Designing a minibinder against a PIN domain protein from Chloroflexota

The surface this binder covers is a largely hydrophobic stretch of helices, loops and a strand, with charged side chains around its edge. It belongs to a PIN domain-containing protein from Chloroflexota, and the sequence shown may be just one domain of that protein.

Target: MMTPPRRLVDSGFLYALFDESAPQHHSARQVLDAQQATYFIPEVTLTEAAYLIRRSGGVDASLRFLDALIAFPKTFISILPQDMLRVREIMRSYTSARFDFVDCCIMALAERLEINSICTFDRRDFSIFRPIHIDHFDLLPHHPQGQTS

Starting binder, 92 residues: MDDRDPLSFLKFILAMGLALSPSYLKAVKELEKAAKEGDLEGIEKIRQKLLKEAEKKYPGNPEKRERYEAAANFYYQMYKEDVEEELKKRKQ

This is the structural model for those sequences.
């Protein structure tokens, strides 16, 4: 029996879905529309998503995002203490790559939850990192409007 | 965890982007005022106004119309709960 693919979502992907004027909005929508999947939304991404939304659309946009967070309070996955230990190991192993903290959190979550796919437009860190559970992440969308990392 | 519906959250994020139009922002402020006044009929009238605007703005786009309507029903439910709480306070 085939199960839907499992996908982690980063802050840039959340923002692209929210803001219809964002250049990556259409490609983010297409990820949702093209295939049925199970999504995992890390709490740690919400701070940056909220920042991007506030910057783009002011307080009114922030209130709309907050309304969505309130309506779906059980949607988000938390970082556990064991994930922080793994983040530290990843940063030690990849000091020259200078990974962003949130990216490392997503990497650790993906390993613990055995998730192979990341919805993101910032492909660099996830392309460099070698997870312990798979050879490499599947990054979505596959070809975001001709951009390369 | 099993009660979560992350796909519904992502789709609701799409709907919230549409709720930034000036007419929608005005309607939300009217809902806030009606809720503070305990005006349940006012809350329902504003919801119906938004549903009619969805038909008017998106007659050939059922996907956008559904998103606009989903936001309207969400705000209706939220402010209806505020009105019910306010009415309880008046009976103490």
């Amino acid at each position: 029996m085939m199960t839907p693919p499992r996908r982690l979502v980063d802050s840039g992907f959340l923002y692209a879905l929210f803001d219809e004027s964002a250049p990556q909005h259409h490609s983010a929508r297409q990820v949702l529309d093209a295939q049925q999947a199970t999504y995992f939304i890390p709490e740690v991404t919400l701070t940056e998503a909220a920042y991007l939304i506030r910057r783009s659309g002011g307080v009114d946009a922030s209130l709309r995002f907050l309304d969505a967070l309130i309506a779906f309070p059980k949607t988000f996955i938390s970082i556990l203490p064991q994930d922080m230990l793994r983040v530290r190991e990843i940063m030690r192993s990849y000091t020259s790559a200078r990974f962003d903290f949130v990216d490392c959190c997503i990497m650790a979550l993906a390993e613990r939850l055995e998730i192979n796919s990341i919805c993101t437009f910032d492909r660099r860190d996830f392309s460099i990192f070698r997870p312990i559970h798979i050879d490499h992440f599947d990054l979505l969308p596959h070809h975001p409007q001709g951009q390369t990392s | 965890m099993d009660d979560r519906d992350p796909l519904s959250f992502l789709k609701f994020i799409l709907a919230m982007g549409l709720a930034l139009s000036p007419s929608y922002l005005k309607a939300v402020k009217e809902l806030e005022k009606a809720a503070k006044e305990g005006d349940l009929e006012g809350i329902e009238k504003i919801r119906q106004k938004l549903l009619k605007e969805a038909e008017k703005k998106y007659p050939g786009n059922p996907e956008k119309r559904e998103r606009y309507e989903a936001a309207a029903n969400f705000y209706y439910q939220m402010y209806k709960e505020d009105v019910e709480e306010e009415l309880k306070k008046r009976k103490q």

The binder lays its first helix across this surface, with support from its second and fourth helices. All structures and outcomes here are computed predictions, with no experimental check. Each round mutates the best binder so far, the incumbent, and is judged against it.

Round 1. With tyrosine in place of Phe12, the binder is predicted to bind about equally well. Either ring, projecting from the first helix, rests against the target's Ala68 and Phe72. The added hydroxyl finds no new partner, and the starting design remains the incumbent.

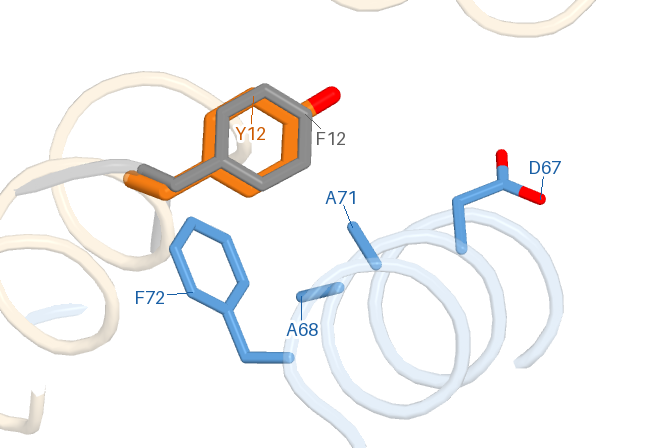
Tyrosine in place of Phe12 near target Ala68 and Phe72, with the old side chain gray, the new one orange and target residues blue. Here and below, any dashes link polar atoms that lie close in one sampled model; only those that persist from model to model count as bonds in the text.

Round 2. Glutamate in place of Phe9, with asparagine in place of Leu18, appears detrimental to predicted binding. Phe9 normally nestles among the target's Ile41, Ala68, Leu69, Phe72, Thr75 and Phe76, while Leu18 touches only its Glu20. The variant has no reliable placement and is dropped. Burying a charge in that greasy pocket is the likelier problem, though the mutations are not separated.

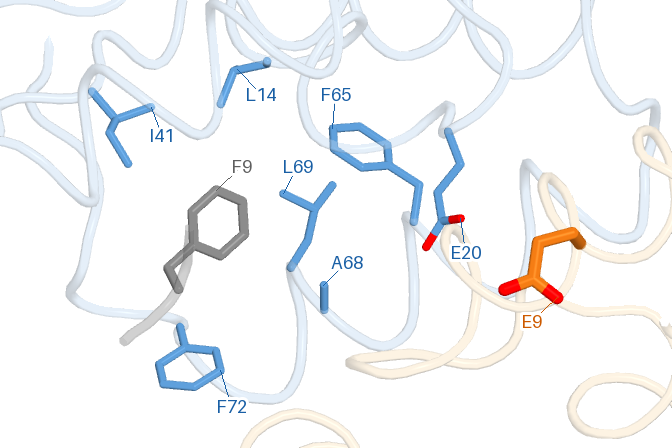
Glutamate in place of Phe9, overlaid on the earlier pose, near target Ile41, Leu69 and Phe72.

Round 3. Threonine in place of Ile13, with alanine in place of Glu63, is a predicted step backward from the incumbent. Ile13 sits against the target's Leu17, Phe18, Phe65 and Ala68, and Glu63, on the fourth helix, forms a salt bridge with its Arg29. No dependable complex emerges. Reduced hydrophobic packing, the missing charge pair or both could be responsible.

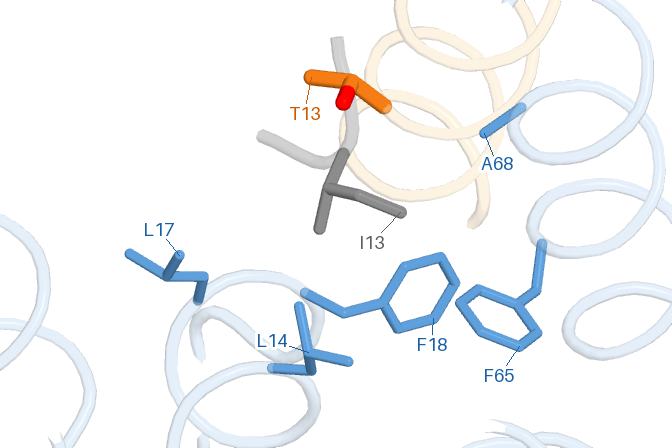
Threonine in place of Ile13, overlaid on the earlier pose, near target Leu17, Phe18 and Phe65.

Round 4. Proline in place of Met16 weakens the modelled association and is discarded. Methionine lies against the target's Phe18 and Arg64, whereas the variant cannot be positioned with confidence. Proline lacks both methionine's reach and a backbone NH, so it plausibly distorts the first helix as well as losing that packing.

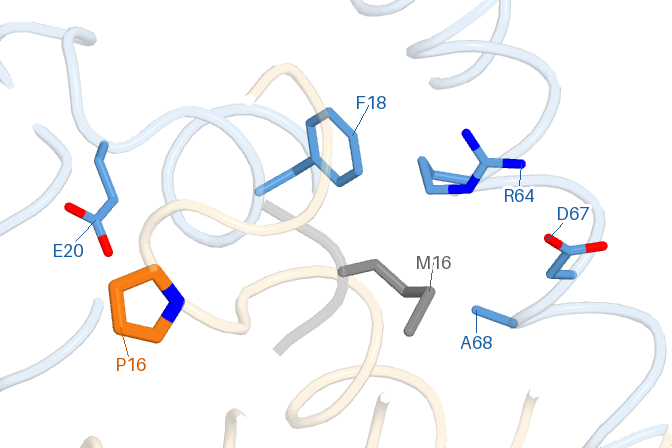
Proline in place of Met16, overlaid on the earlier pose, near target Phe18 and Arg64.

Round 5. With asparagine in place of Leu25, the predicted interaction is reinforced. Leucine, on the second helix, merely leans on the target's Asp60. Asparagine keeps that contact and hydrogen bonds to both Asp60 and Arg64, probably because an amide can donate to one and accept from the other. The binder's Ala19 also gains a backbone hydrogen bond to Arg64. This variant becomes the incumbent.

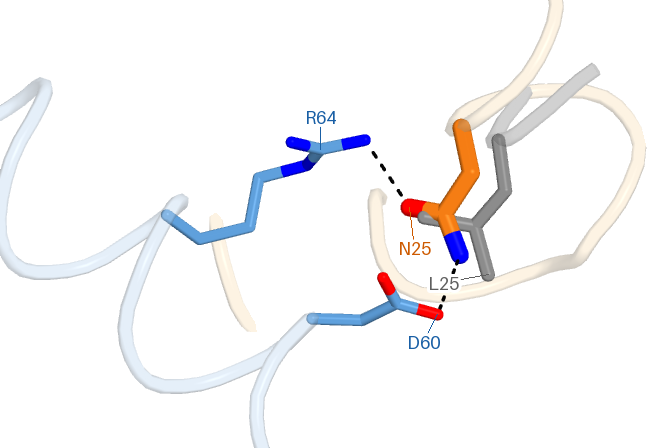
Asparagine in place of Leu25, with target Asp60 and Arg64.

Round 6. Leucine in place of Pro6, with phenylalanine in place of Ser8, greatly decreases predicted affinity. Early in the first helix, Pro6 fits against the target's Tyr39, Ile41 and Thr75, and Ser8 against its Phe72. The variant's position is uncertain. Extra bulk may crowd the site, or the helix may start less well without proline.

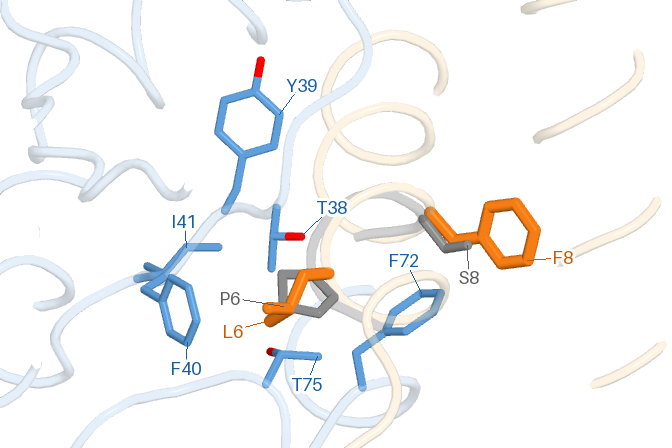
Leucine in place of Pro6 and phenylalanine in place of Ser8, near target Tyr39, Ile41 and Phe72.

Round 7. With aspartate in place of Ser8 and isoleucine in place of Phe12, the binder is predicted to bind better. Both new residues still touch the target's Phe72, though position 12 loses its Ala68. The binder's Phe74 gains target Asp67, while its Asp3 and Arg4 release target Lys74. These shifts do not clearly explain the gain, and neither mutation can claim it alone. Both are carried forward.

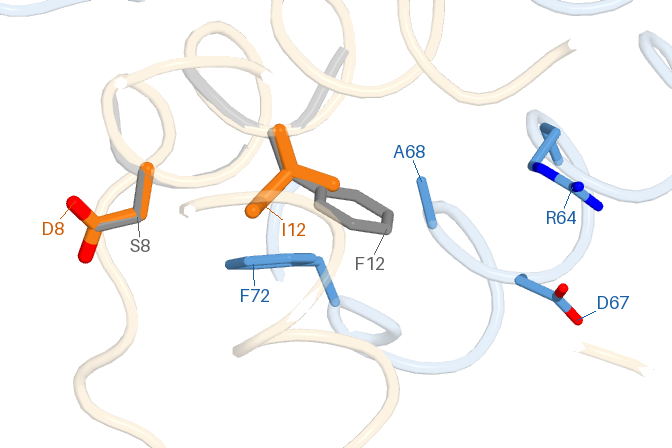
Aspartate in place of Ser8 and isoleucine in place of Phe12, near target Ala68 and Phe72.

Round 8. Glutamate in place of Arg4, with glutamate in place of Leu18, appears highly detrimental to modelled binding. Arg4, in the opening loop, touches the target's Phe72 and hydrogen bonds to its Ala71 backbone, while Glu4 holds nothing steadily. Glu18 turns a glancing contact with the target's Glu20 into a likely repulsion. The binder's Pro6 and Leu7 also leave target Tyr39. The incumbent stays.

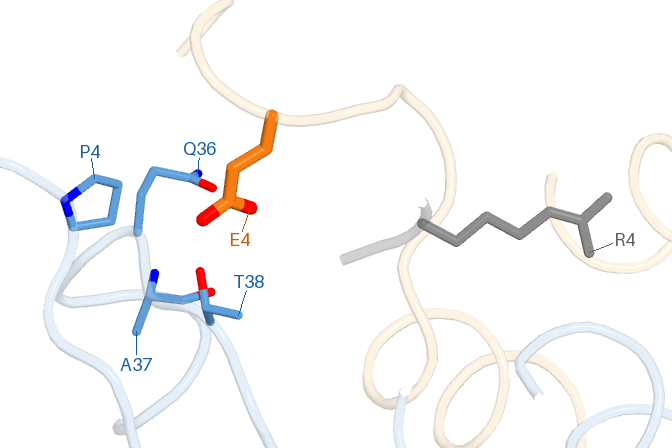
Glutamate in place of Arg4, with the old binder overlaid on the new pose, near target Gln36, Ala37 and Thr38.

Round 9. Tryptophan in place of Leu10, with glutamine in place of Ala19, is a large step backward in predicted binding. Leu10 fits among the target's Leu17, Leu32, Tyr39 and Ile41, and tryptophan trades Leu32 for the target's Val9 and Leu14. Gln19 hydrogen bonds to target Asp19, replacing Ala19's backbone bond to Arg64. Pro6 and Leu7 again lose target Tyr39, so the large ring may be shifting the helix.

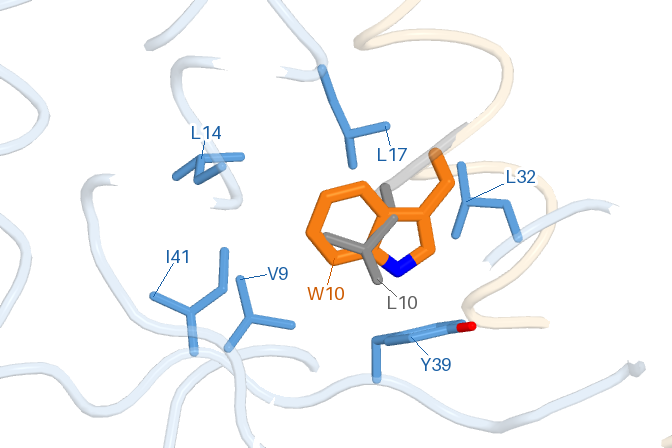
Tryptophan in place of Leu10, among target Leu17, Leu32, Tyr39 and Ile41.

Round 10. Phenylalanine in place of Leu14, with tyrosine in place of Leu20, sharply weakens the computed association. Phe14 keeps the target's Leu17 and Arg29 and adds its His25. In the loop after the first helix, Tyr20 keeps target Phe18 but swaps Asp60 and Ala61 for Asp19, Gly57 and a hydrogen bond to Ser56. Once more Pro6 and Leu7 come off target Tyr39, suggesting that the new contacts cost the helix its seating.

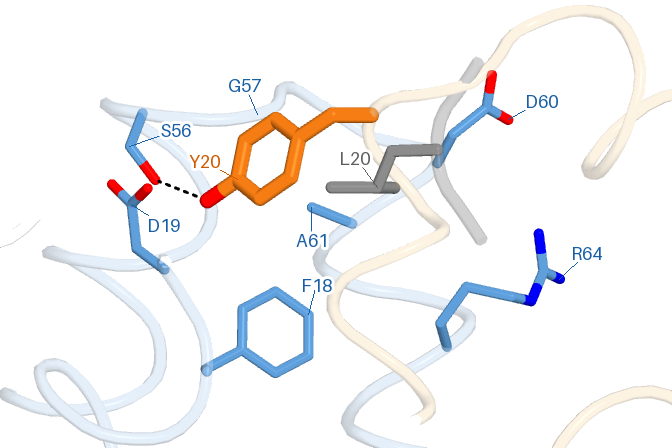
Tyrosine in place of Leu20, near target Phe18, Asp19, Ser56 and Gly57.

Round 11. With glutamine in place of both Ile13 and Leu20, the predicted interaction is badly undermined. Ile13 covers the target's Leu17, Phe18 and Phe65, and Leu20 its Phe18, Asp60 and Ala61. No trustworthy arrangement is found for the variant. As in round 3, a polar residue at position 13 is a suspect, but it again comes with a second mutation.

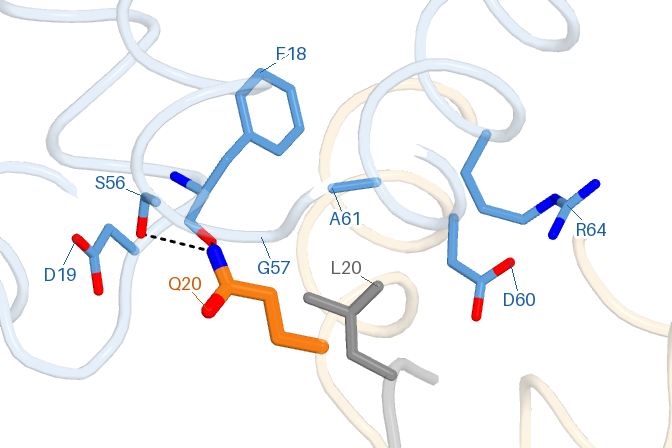
Glutamine in place of Leu20, near target Phe18, Asp60 and Ala61.

Round 12. Leucine in place of Phe9, with aspartate in place of Leu20, greatly lowers expected affinity and leaves the binder's placement unresolved. Leucine may underfill the pocket that Phe9 occupies between the target's Ile41, Leu69, Phe72 and Phe76. Aspartate, meanwhile, brings a negative charge to a position that touches the target's Asp60. Either could account for the loss, and the round 7 design stands.

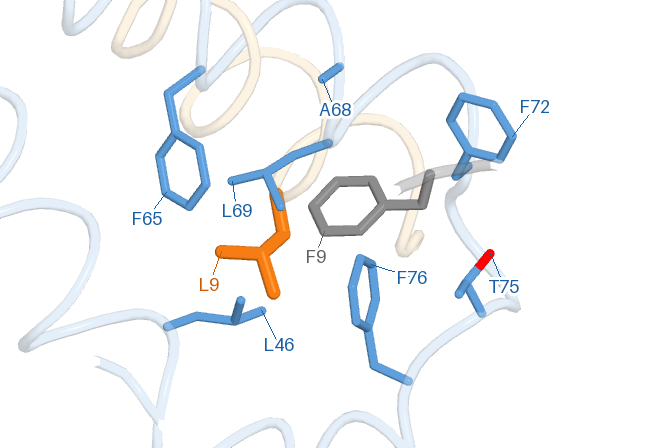
Leucine in place of Phe9, overlaid on the earlier pose, near target Leu69, Phe72 and Phe76.

Round 13. With asparagine in place of Leu20 and phenylalanine in place of Tyr24, predicted binding is better. Asn20 gives up the target's Phe18 and Asp60 but hydrogen bonds to its Ala61 backbone. Tyr24, on the second helix, only grazes target Arg64, and Phe24 has no consistent partner. Arg64 gains a hydrogen bond from the binder's Tyr75 and loses the one with Ala19. A small neutral amide may suit this loop, and both mutations join the incumbent.

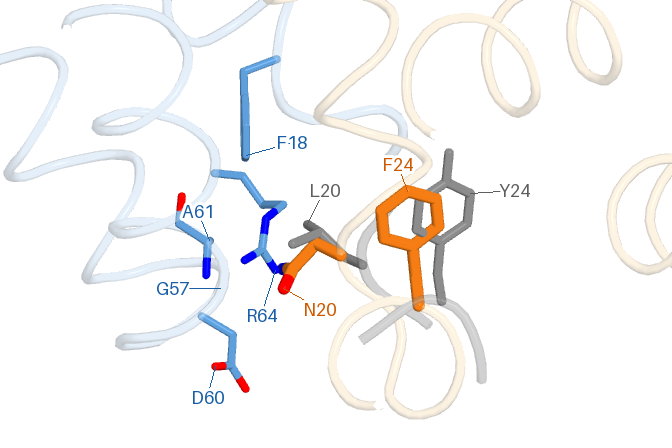
Asparagine in place of Leu20 and phenylalanine in place of Tyr24, near target Ala61 and Arg64.

Round 14. Arginine in place of Glu53 appears beneficial to predicted binding and is kept. Neither residue, out on the third helix, makes lasting contact with the target. Elsewhere, the binder's Asn20 trades its bond to target Ala61 for packing against Arg64, and Met16 leaves target Phe18. The contacts do not explain the gain, which may be an indirect effect of charge or fold.

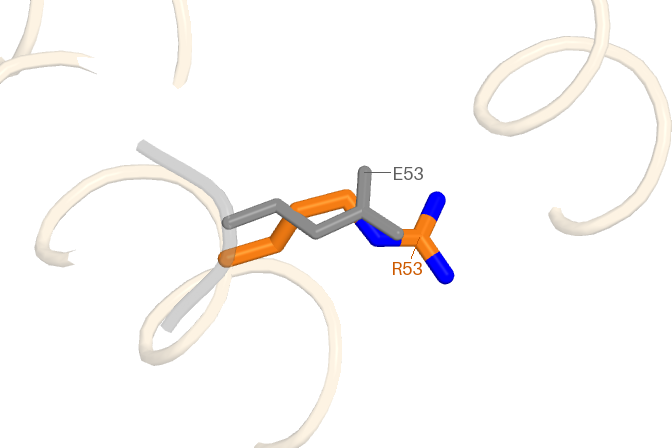
Arginine in place of Glu53, with no target residue near enough to draw.

Round 15. Proline in place of Asn20 is a major predicted step backward. Both residues touch the target's Arg64, but contacts shift at the binder's N-terminus, where Met1 loses target Phe72 and Arg4 loses target Lys74. Proline's restricted backbone may impose an unsuitable shape on the loop, so Asn20 stays.

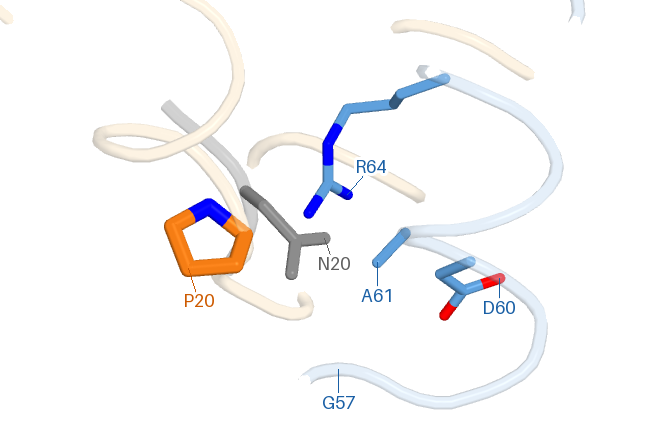
Proline in place of Asn20, near target Asp60, Ala61 and Arg64.

Round 16. Phenylalanine in place of Met16 weakens the modelled association. The ring meets the target's Arg64, just as methionine does. The binder's Arg4 moves from target Lys74 to Ala71 and Phe72, and Met1 loses Phe72. The local contacts give no clear reason, though flexible methionine may fit more easily than a rigid ring. Met16 is retained.

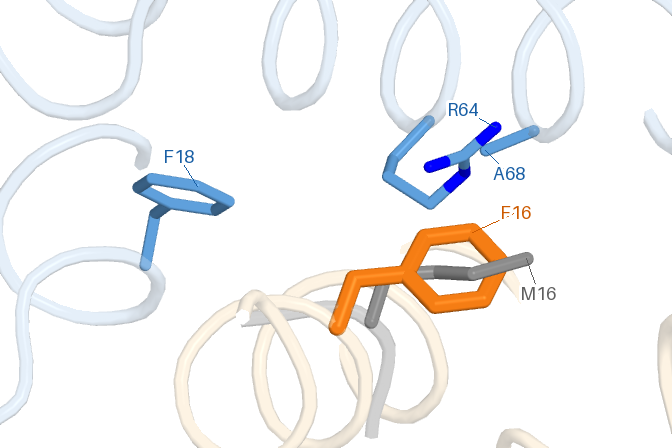
Phenylalanine in place of Met16, near target Phe18, Arg64 and Ala68.

Round 17. With leucine in place of Asn20, restoring the original residue, the predicted interaction is severely undermined. Leucine actually touches more of the target, adding Phe18 and Ala61 to Arg64, although Met1 and Arg4 lose their target contacts as in round 15. This single mutation shows that asparagine itself is preferred in this background. Perhaps it suits the loop's conformation better, since local packing does not explain the result.

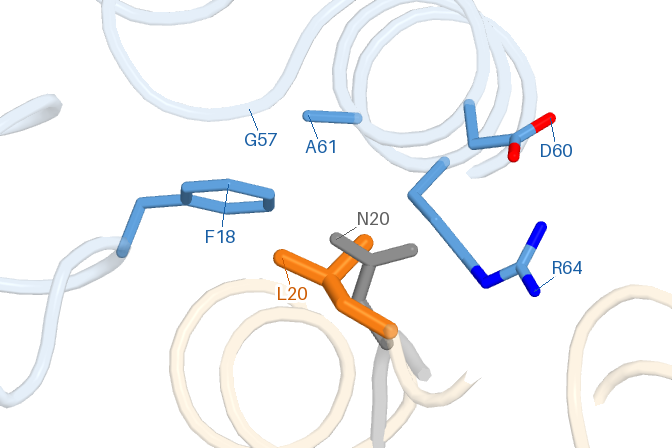
Leucine in place of Asn20, near target Phe18, Ala61 and Arg64.

Round 18. Glutamine in place of both Leu7 and Tyr75 greatly decreases predicted affinity. Gln7 abandons the target's Tyr39 for its Gln36, Ala37 and Thr38, hydrogen bonding to Gln36. On the fourth helix, Tyr75 packs against and hydrogen bonds to both target Arg64 and Asp67, whereas Gln75 keeps only a bond to Asp67. Lost packing at either site could be the cause, and the pair is rejected.

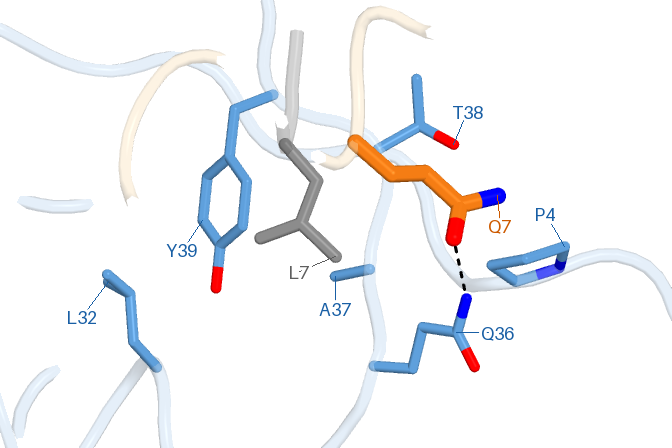
Glutamine in place of Leu7, near target Gln36, Ala37, Thr38 and Tyr39.

The best design overall comes from round 14. It carries Asp8, Ile12, Asn20, Phe24, Asn25 and Arg53, has a confidently modelled interface, and is predicted to bind far better than the starting binder.

Final binder: MDDRDPLDFLKIILAMGLANSPSFNKAVKELEKAAKEGDLEGIEKIRQKLLKRAEKKYPGNPEKRERYEAAANFYYQMYKEDVEEELKKRKQ

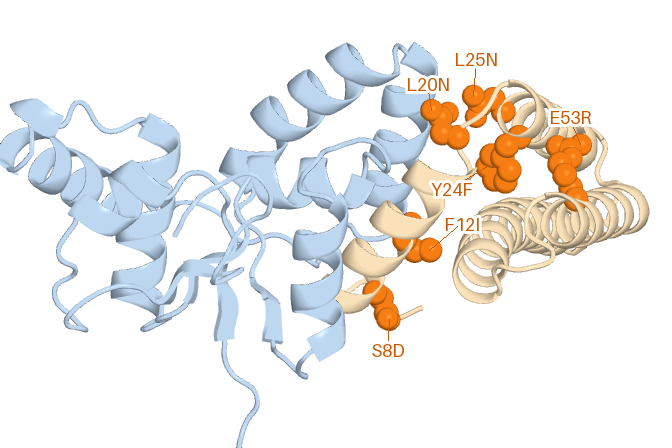
The final complex, with the target pale blue, the binder pale orange and side chains that differ from the start as orange spheres.

For this target, the predictions favor a closely fitted hydrophobic face on the binder's first helix. Phe9 fills the pocket at target Ile41, Leu69, Phe72 and Phe76, Leu10 and Ile13 cover the patch around target Leu17, and Pro6 and Leu7 sit against target Tyr39. The evidence for these residues comes from paired mutations, so their individual importance is inferred. Position 12 is more tolerant, and position 16 favors methionine over proline or phenylalanine.

At the charged edge, the predictions favor neutral polar side chains on the binder: asparagine at 20 and 25, beside target Arg64 and Asp60, and tyrosine at 75, bridging target Arg64 and Asp67. The binder's Glu63 and Arg67 supply opposite charges for target Arg29 and Glu20.

They argue against polar residues in the hydrophobic face, extra bulk that shifts the first helix, proline at 16 or 20, and acidic residues next to target Glu20 or Asp60. A side chain that touches more of this surface does not necessarily improve predicted binding.